Biochemist: What is the target, and how does the starting design sit on it?

Structural biologist: The target is Protein required for attachment to host cells, from Hyphomicrobiales, or possibly one domain of it. The binder is a nanobody that starts without a reliable placement. All structures and binding effects here are inferred by computation, not observed.

Biochemist: Here are both chains, numbered sequentially rather than by an antibody scheme.

Target: MKDSIRLKHDGWVVVADGNKALFLTNAGTEHHPNLTVFRKETQDNPPNREQTSDRPGRLSDGPQGHRSAVQEADWHALAEDDFAADLAEMLYKRAHKGKFDEIVLVAAPSVLGQVRKHLHKEVSDRIIAEIDKDLTNHPVDRIEKLVFGG

Starting nanobody: QVQLQESGGGLVQAGGSLRLSCTASGRTSSIRAMGWFRQAPGKEREFVATVRLALSITDYADSVKGRFTISRDNAKNTVYLQMNSLKPEDTAVYYCAAATRPRSRRVQDYDYWGQGTQVTVSS

Co-folded model of the target and the binder:
Amino acid sequence: MKDSIRLKHDGWVVVADGNKALFLTNAGTEHHPNLTVFRKETQDNPPNREQTSDRPGRLSDGPQGHRSAVQEADWHALAEDDFAADLAEMLYKRAHKGKFDEIVLVAAPSVLGQVRKHLHKEVSDRIIAEIDKDLTNHPVDRIEKLVFGG
Amino acid sequence: QVQLQESGGGLVQAGGSLRLSCTASGRTSSIRAMGWFRQAPGKEREFVATVRLALSITDYADSVKGRFTISRDNAKNTVYLQMNSLKPEDTAVYYCAAATRPRSRRVQDYDYWGQGTQVTVSS
Repeated sequence: MKDSIRLKHDGWVVVADGNKALFLTNAGTEHHPNLTVFRKETQDNPPNREQTSDRPGRLSDGPQGHRSAVQEADWHALAEDDFAADLAEMLYKRAHKGKFDEIVLVAAPSVLGQVRKHLHKEVSDRIIAEIDKDLTNHPVDRIEKLVFGG
Repeated sequence: QVQLQESGGGLVQAGGSLRLSCTASGRTSSIRAMGWFRQAPGKEREFVATVRLALSITDYADSVKGRFTISRDNAKNTVYLQMNSLKPEDTAVYYCAAATRPRSRRVQDYDYWGQGTQVTVSS
């Protein structure tokens, strides 16, 4: 049997993908949770073509066309890893200031892996659960049900 | 292309305050960090403060911690530098800078630069 997550009052739930993070706190109790959003962050991750707006309309579709598609994927992945690093640092600064004692991380497995690479021990020691789902576009009541089994 | 425009410089007595502004225009969606550097006559450009925009993570040079505060207005693509308790050694041209990656304290990490605004602190 999978036990329900027990998140104390003022514990955090962070729901993230590679470009967005939703920060929730438990305004209720560990037995009667009530998640409230206190912060949303979104960054644009534009295609590389927007960064080359001053290029002439020259065709580069030979072997370079394939490499251009790979370069665009690399820049998106770099931006997602940069976002994961920033999230880890933000969480560290908040944990260090005592803003939360318990945290649940919610993200797709790849994003969880990216965030873990950058996490400080002070944050890792406060993680009580990880949920490997991308819930960034879900309403709060749905997130609450998925996190707490409700 | 991104353009940065500073404002708010001027002459102030020691112990006084100034607030610098920097507004970004153009293709601002690629900007991940904005910050302030300064250059006194005869010296190299040095880091003052930066904010990484995704999560508003701030960083400050040791020489300005506790006196300067960087902040932002997302709706206006603007960052501010509130400078309190100014000293004559704060006299410099202050440059706004922007980067397409989050961080850093190094001049070479910033892709776009403003023209600078003079801050002069008299004793």

What happens with S29->T in CDR1 and A54->V in CDR2?

Structural biologist: This mutant is a poorer predicted binder. Both replacements add β-branched bulk, but neither design docks convincingly, so contacts cannot explain the difference. The starting design stays.

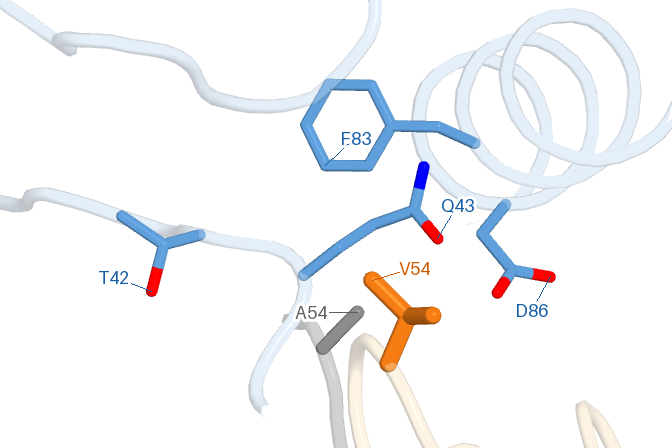
A54->V near target T42, Q43, F83 and D86, with the old side chain gray, the new one orange and target residues blue. These views use one predicted model apiece and draw its polar contacts as dashes; the discussion ignores those that don't recur across predictions.

Biochemist: And R52->K, in CDR2?

Structural biologist: The modelled interface improves greatly. The nanobody now has a defined position, with K52 forming salt bridges to D86 and E89 on a target helix. Arginine is also positive, so lysine's shorter reach or compact tip probably suits this acidic pair. This becomes the best design so far.

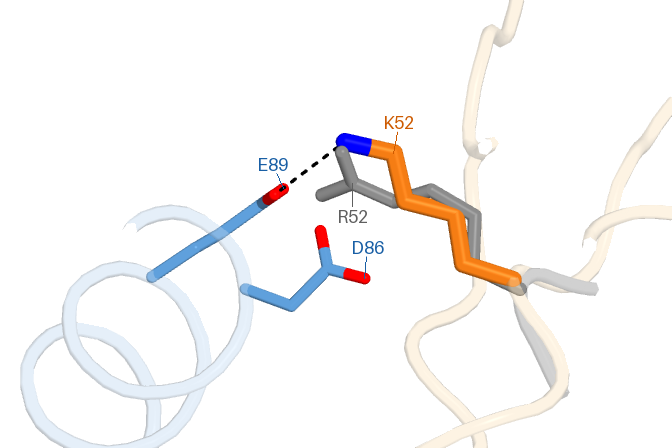
R52->K with target D86 and E89.

Biochemist: What about R32->S in CDR1 with L55->I in CDR2?

Structural biologist: The result is a much poorer predicted binder, with no dependable placement. Before the change, R32 touches target Q43 and hydrogen-bonds to the backbone of D44, while L55 rests against target E41, F83, D86 and L87. Serine shortens one side chain and isoleucine reshapes the other; either could be responsible.

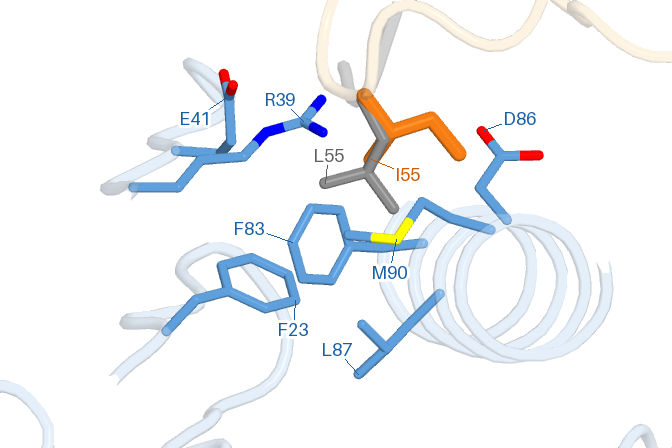
L55->I laid onto the earlier pose, near target F23, F83, L87 and M90.

Biochemist: Suppose R27->S and R32->N, both in CDR1?

Structural biologist: The modelled interface deteriorates sharply, and the docking becomes uncertain. R27 only grazes target E50, so losing R32 beside target Q43 and D44 is the likelier cause, though the pair doesn't isolate it.

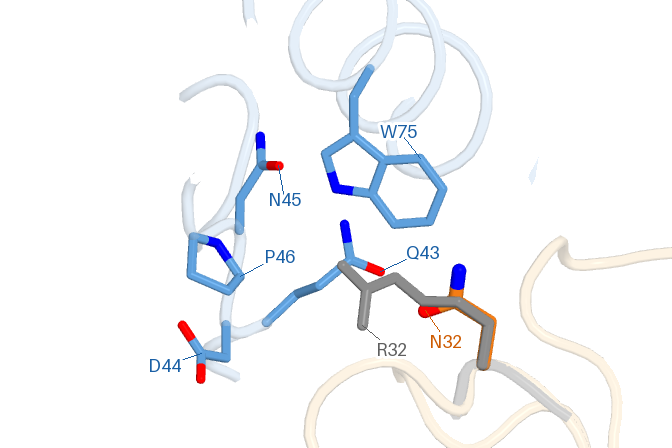
R32->N laid onto the earlier pose, near target Q43, D44 and N45.

Biochemist: How does L55->F fare with T100->W in CDR3?

Structural biologist: It is a better predicted binder. F55 retains leucine's contacts, including a backbone hydrogen bond to target R39, and also reaches A21, F23 and M90. The ring seems to fill a largely hydrophobic pocket between the target's strands and helix. W100 lies against target W75, which threonine scarcely reaches.

Some packing is lost: binder R32 on target Q43, I57 on K93, and P102 on D82. Either aromatic may supply the net gain, and both carry forward.

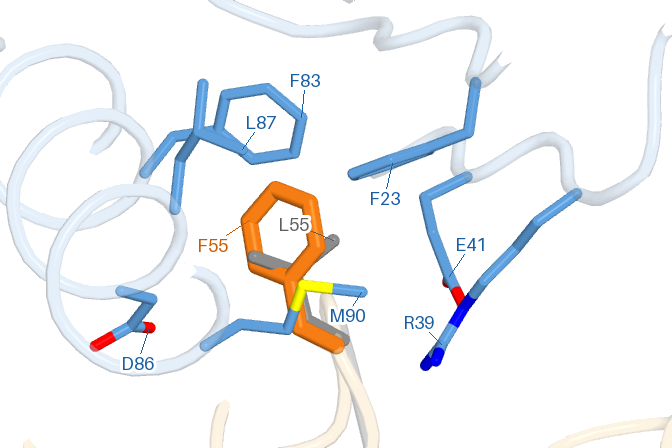
L55->F among target F23, F83, L87 and M90.

Biochemist: Then S56->A in CDR2 with W100->Y?

Structural biologist: The modelled interface improves, and the nanobody shifts. A56, like serine, only brushes target R39. Y100 keeps the contact with target W75 and adds target R55, whose guanidinium group can suit an aromatic neighbour. Binder P102 regains target D82, and framework R72 forms a salt bridge with target E41, although it also nears the positive R39. The credit can't be divided, and both replacements join the best design so far.

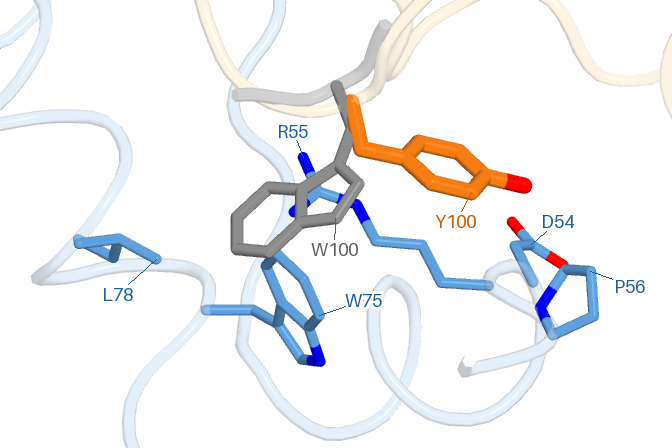
W100->Y with target R55 and W75.

Biochemist: What does P102->I do in CDR3?

Structural biologist: It gives a far poorer predicted binder. Proline sits against target D82 and D86, whereas isoleucine makes no lasting contact. Proline's ring restricts the backbone and may hold this loop against the helix.

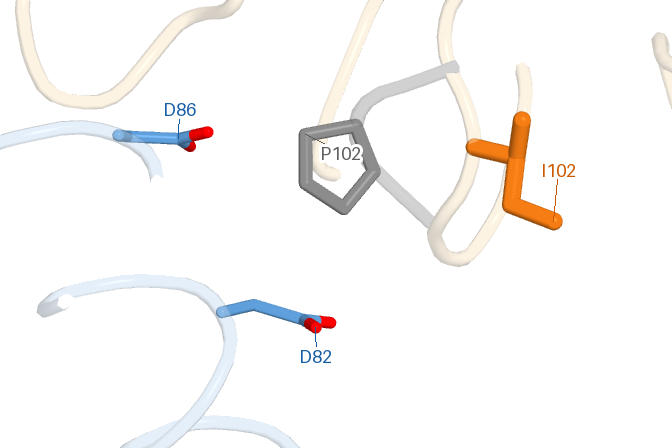
P102->I near target D82 and D86.

Biochemist: And R32->N together with Y100->Q?

Structural biologist: The modelled interface deteriorates greatly. N32 preserves the hydrogen bond to target D44's backbone and touches Q43, but Q100 leaves target R55 and W75 and merely skims D44 and P46. The nanobody moves, and despite new polar contacts elsewhere, K52 loses target E89 and F55 loses A21. Removing the aromatic ring is a plausible cause, but position 32 may contribute. The best design so far is unchanged.

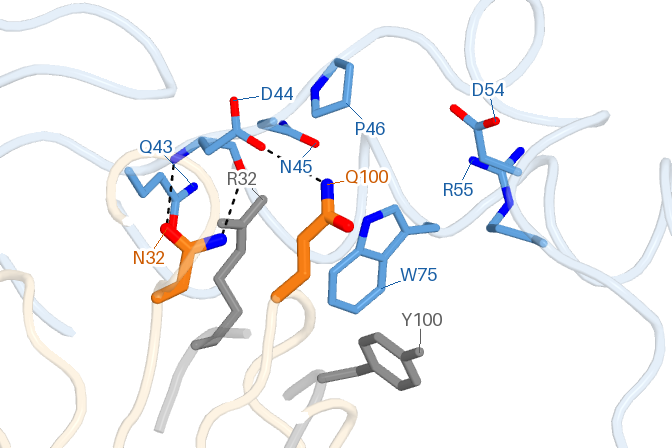
R32->N and Y100->Q near target Q43, D44, R55 and W75.

Biochemist: What follows from S30->P in CDR1 with I57->T in CDR2?

Structural biologist: A much poorer predicted binder. P30 meets target R55, where serine only grazes Q51. I57 spans target D86, E89, M90 and K93, but the smaller, polar threonine keeps only E89 and K93. The nanobody shifts, separating R72 from target E41 and P102 from D82. Lost hydrophobic contact, a stiffened CDR1, or both could account for it.

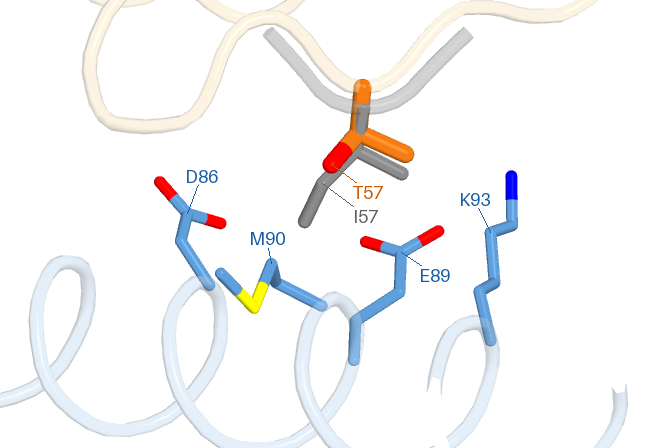
I57->T with target D86, E89, M90 and K93.

Biochemist: How about P102->E and D111->G, both in CDR3?

Structural biologist: The modelled interface deteriorates badly. E102 gives up proline's contacts with target D82 and D86, which would tend to repel it, and position 111 has no stable contact either way. Binder R103 gains a salt bridge to target E89 but approaches the positive K93, and R32 loses its hydrogen bond. As with isoleucine, losing proline's shape may matter.

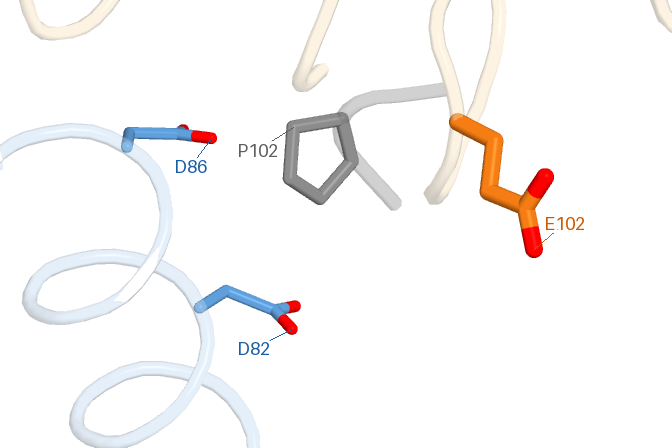
P102->E near target D82 and D86.

Biochemist: What about R32->G alone?

Structural biologist: That mutant is a far poorer predicted binder and has no clear placement. Glycine removes the side chain at a position that hydrogen-bonds to target D44's backbone, and may also loosen CDR1. Here the loss belongs to position 32 alone.

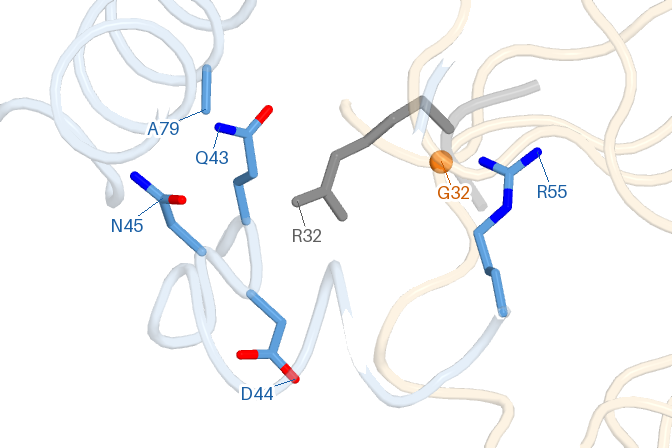
R32->G near target Q43, D44 and N45.

Biochemist: And F55->E with D111->Y?

Structural biologist: The modelled interface deteriorates severely, leaving the docking unresolved. Glutamate puts a charge where the ring meets target F23, F83, L87 and M90, close to the acidic E41 and D86. That is the likelier problem, since D111 has no persistent target contact, though Y111 could affect its loop.

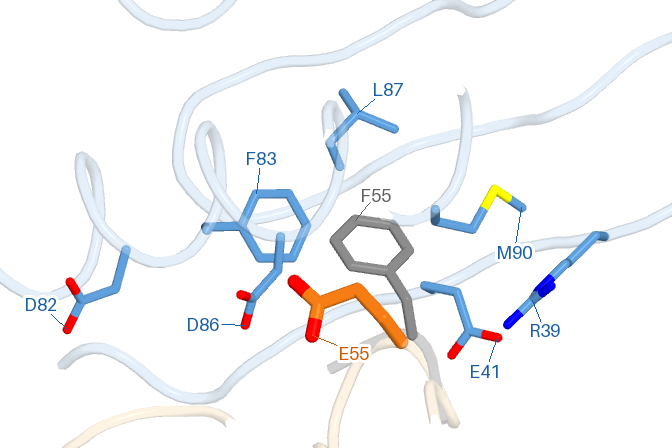
F55->E laid onto the earlier pose, near target E41, F83, D86 and L87.

Biochemist: What happens with K52->R and F55->I?

Structural biologist: This is a much poorer predicted binder, with no trustworthy placement. It exchanges the lysine paired with target D86 and E89 for the starting arginine, and the pocket's flat ring for a smaller, branched side chain. Either could unseat CDR2.

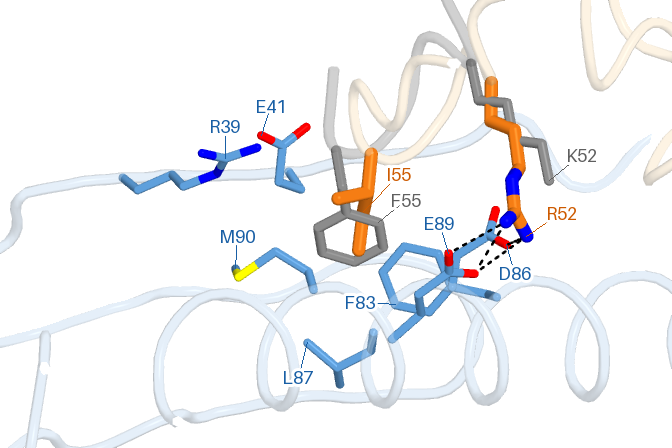
F55->I and K52->R near target F83, D86, L87 and E89.

Biochemist: And R32->Q with I57->V?

Structural biologist: The modelled interface deteriorates steeply, and no orientation is convincing. Glutamine lacks arginine's charge and reach beside target D44, while valine offers less surface to the helix around target M90. Their effects can't be separated.

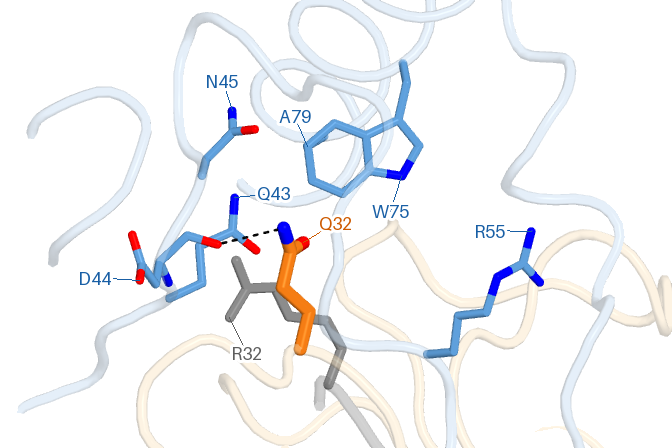
R32->Q near target Q43, D44 and N45.

Biochemist: What does I57->R do by itself?

Structural biologist: It makes a far poorer predicted binder, without a settled position. Target D86 and E89 might seem to invite arginine, but isoleucine also touches M90 and K93. A long, charged side chain probably fits that surface badly and may repel K93.

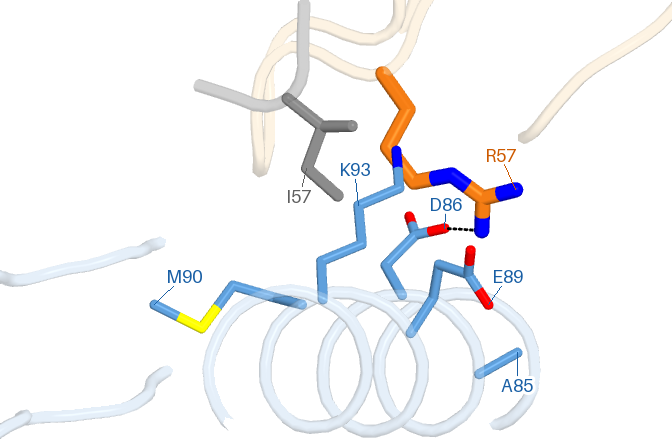
I57->R near target D86, E89, M90 and K93.

Biochemist: What about S29->R?

Structural biologist: The modelled interface is about as good as before. Serine already touches target D44; arginine adds a salt bridge to it and contact with P46. Water and lost flexibility may offset such gains on a loop. The best design so far keeps S29.

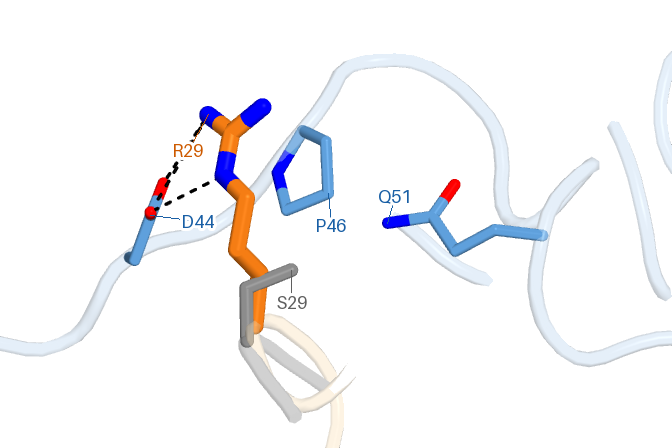
S29->R with target D44 and P46.

Biochemist: And R101->V, in CDR3?

Structural biologist: The modelled interface deteriorates greatly, and the placement becomes unreliable. R101 lies along target W75 and forms a salt bridge with D82. Valine has neither the length nor the charge to do likewise.

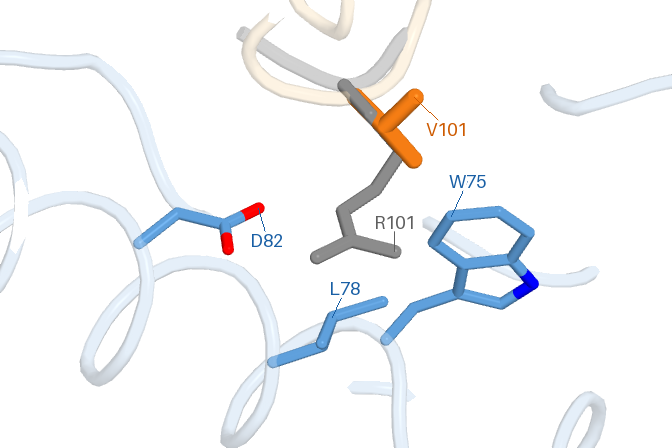
R101->V laid onto the earlier pose, near target W75, L78 and D82.

Biochemist: How does F55->Y fare?

Structural biologist: It is a much poorer predicted binder. Tyrosine keeps all of phenylalanine's contacts and adds a hydrogen bond to the backbone of target F83, so the contacts don't explain the drop. Burying a hydroxyl in this pocket may cost more than that bond returns.

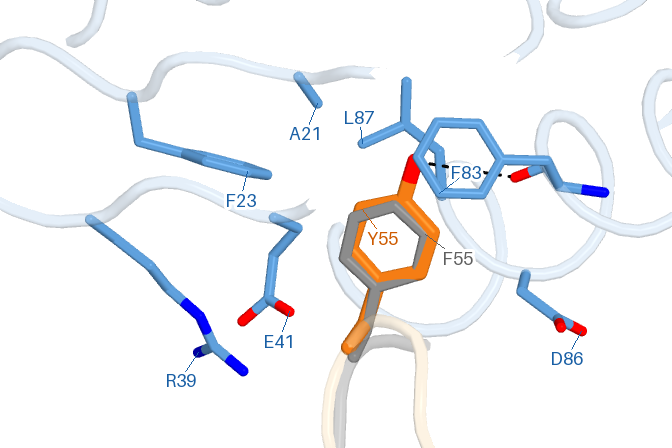
F55->Y among target A21, F23, F83 and L87.

Biochemist: Which design is best overall?

Structural biologist: The one carrying R52->K, L55->F, S56->A and T100->Y. It is a far better predicted binder than the start, with a confidently modelled interface.

Final nanobody: QVQLQESGGGLVQAGGSLRLSCTASGRTSSIRAMGWFRQAPGKEREFVATVKLAFAITDYADSVKGRFTISRDNAKNTVYLQMNSLKPEDTAVYYCAAAYRPRSRRVQDYDYWGQGTQVTVSS

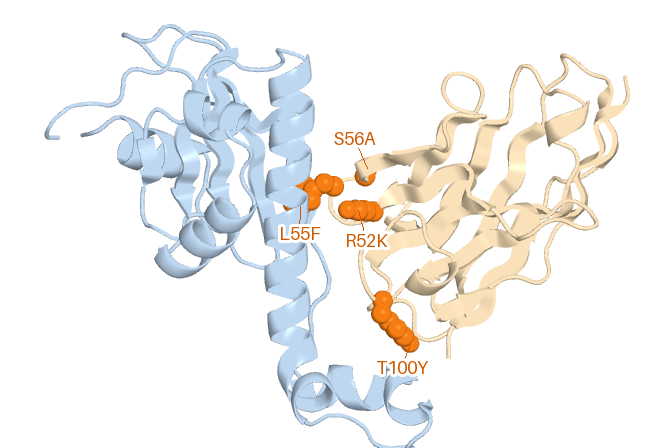
The final complex, with the target pale blue, the binder pale orange and side chains differing from the start as orange spheres.

Biochemist: So what does this target want from a binder?

Structural biologist: The predictions favor a hydrophobic centre with matched charges around it. In CDR2, that means phenylalanine at 55 for the pocket of target A21, F23, F83, L87 and M90, isoleucine at 57 against the helix, and lysine at 52 for target D86 and E89.

In CDR3, they favor an aromatic at 100 beside target R55 and W75, arginine at 101 for W75 and D82, and proline at 102. In CDR1, they favor keeping arginine at 32 beside target D44, while position 29 accepts serine or arginine.

They argue against a hydroxyl or charge in the pocket, arginine at 52 or 57, shortening R32 or R101, and replacing P102. An extra hydrogen bond or salt bridge does not by itself make a better predicted binder.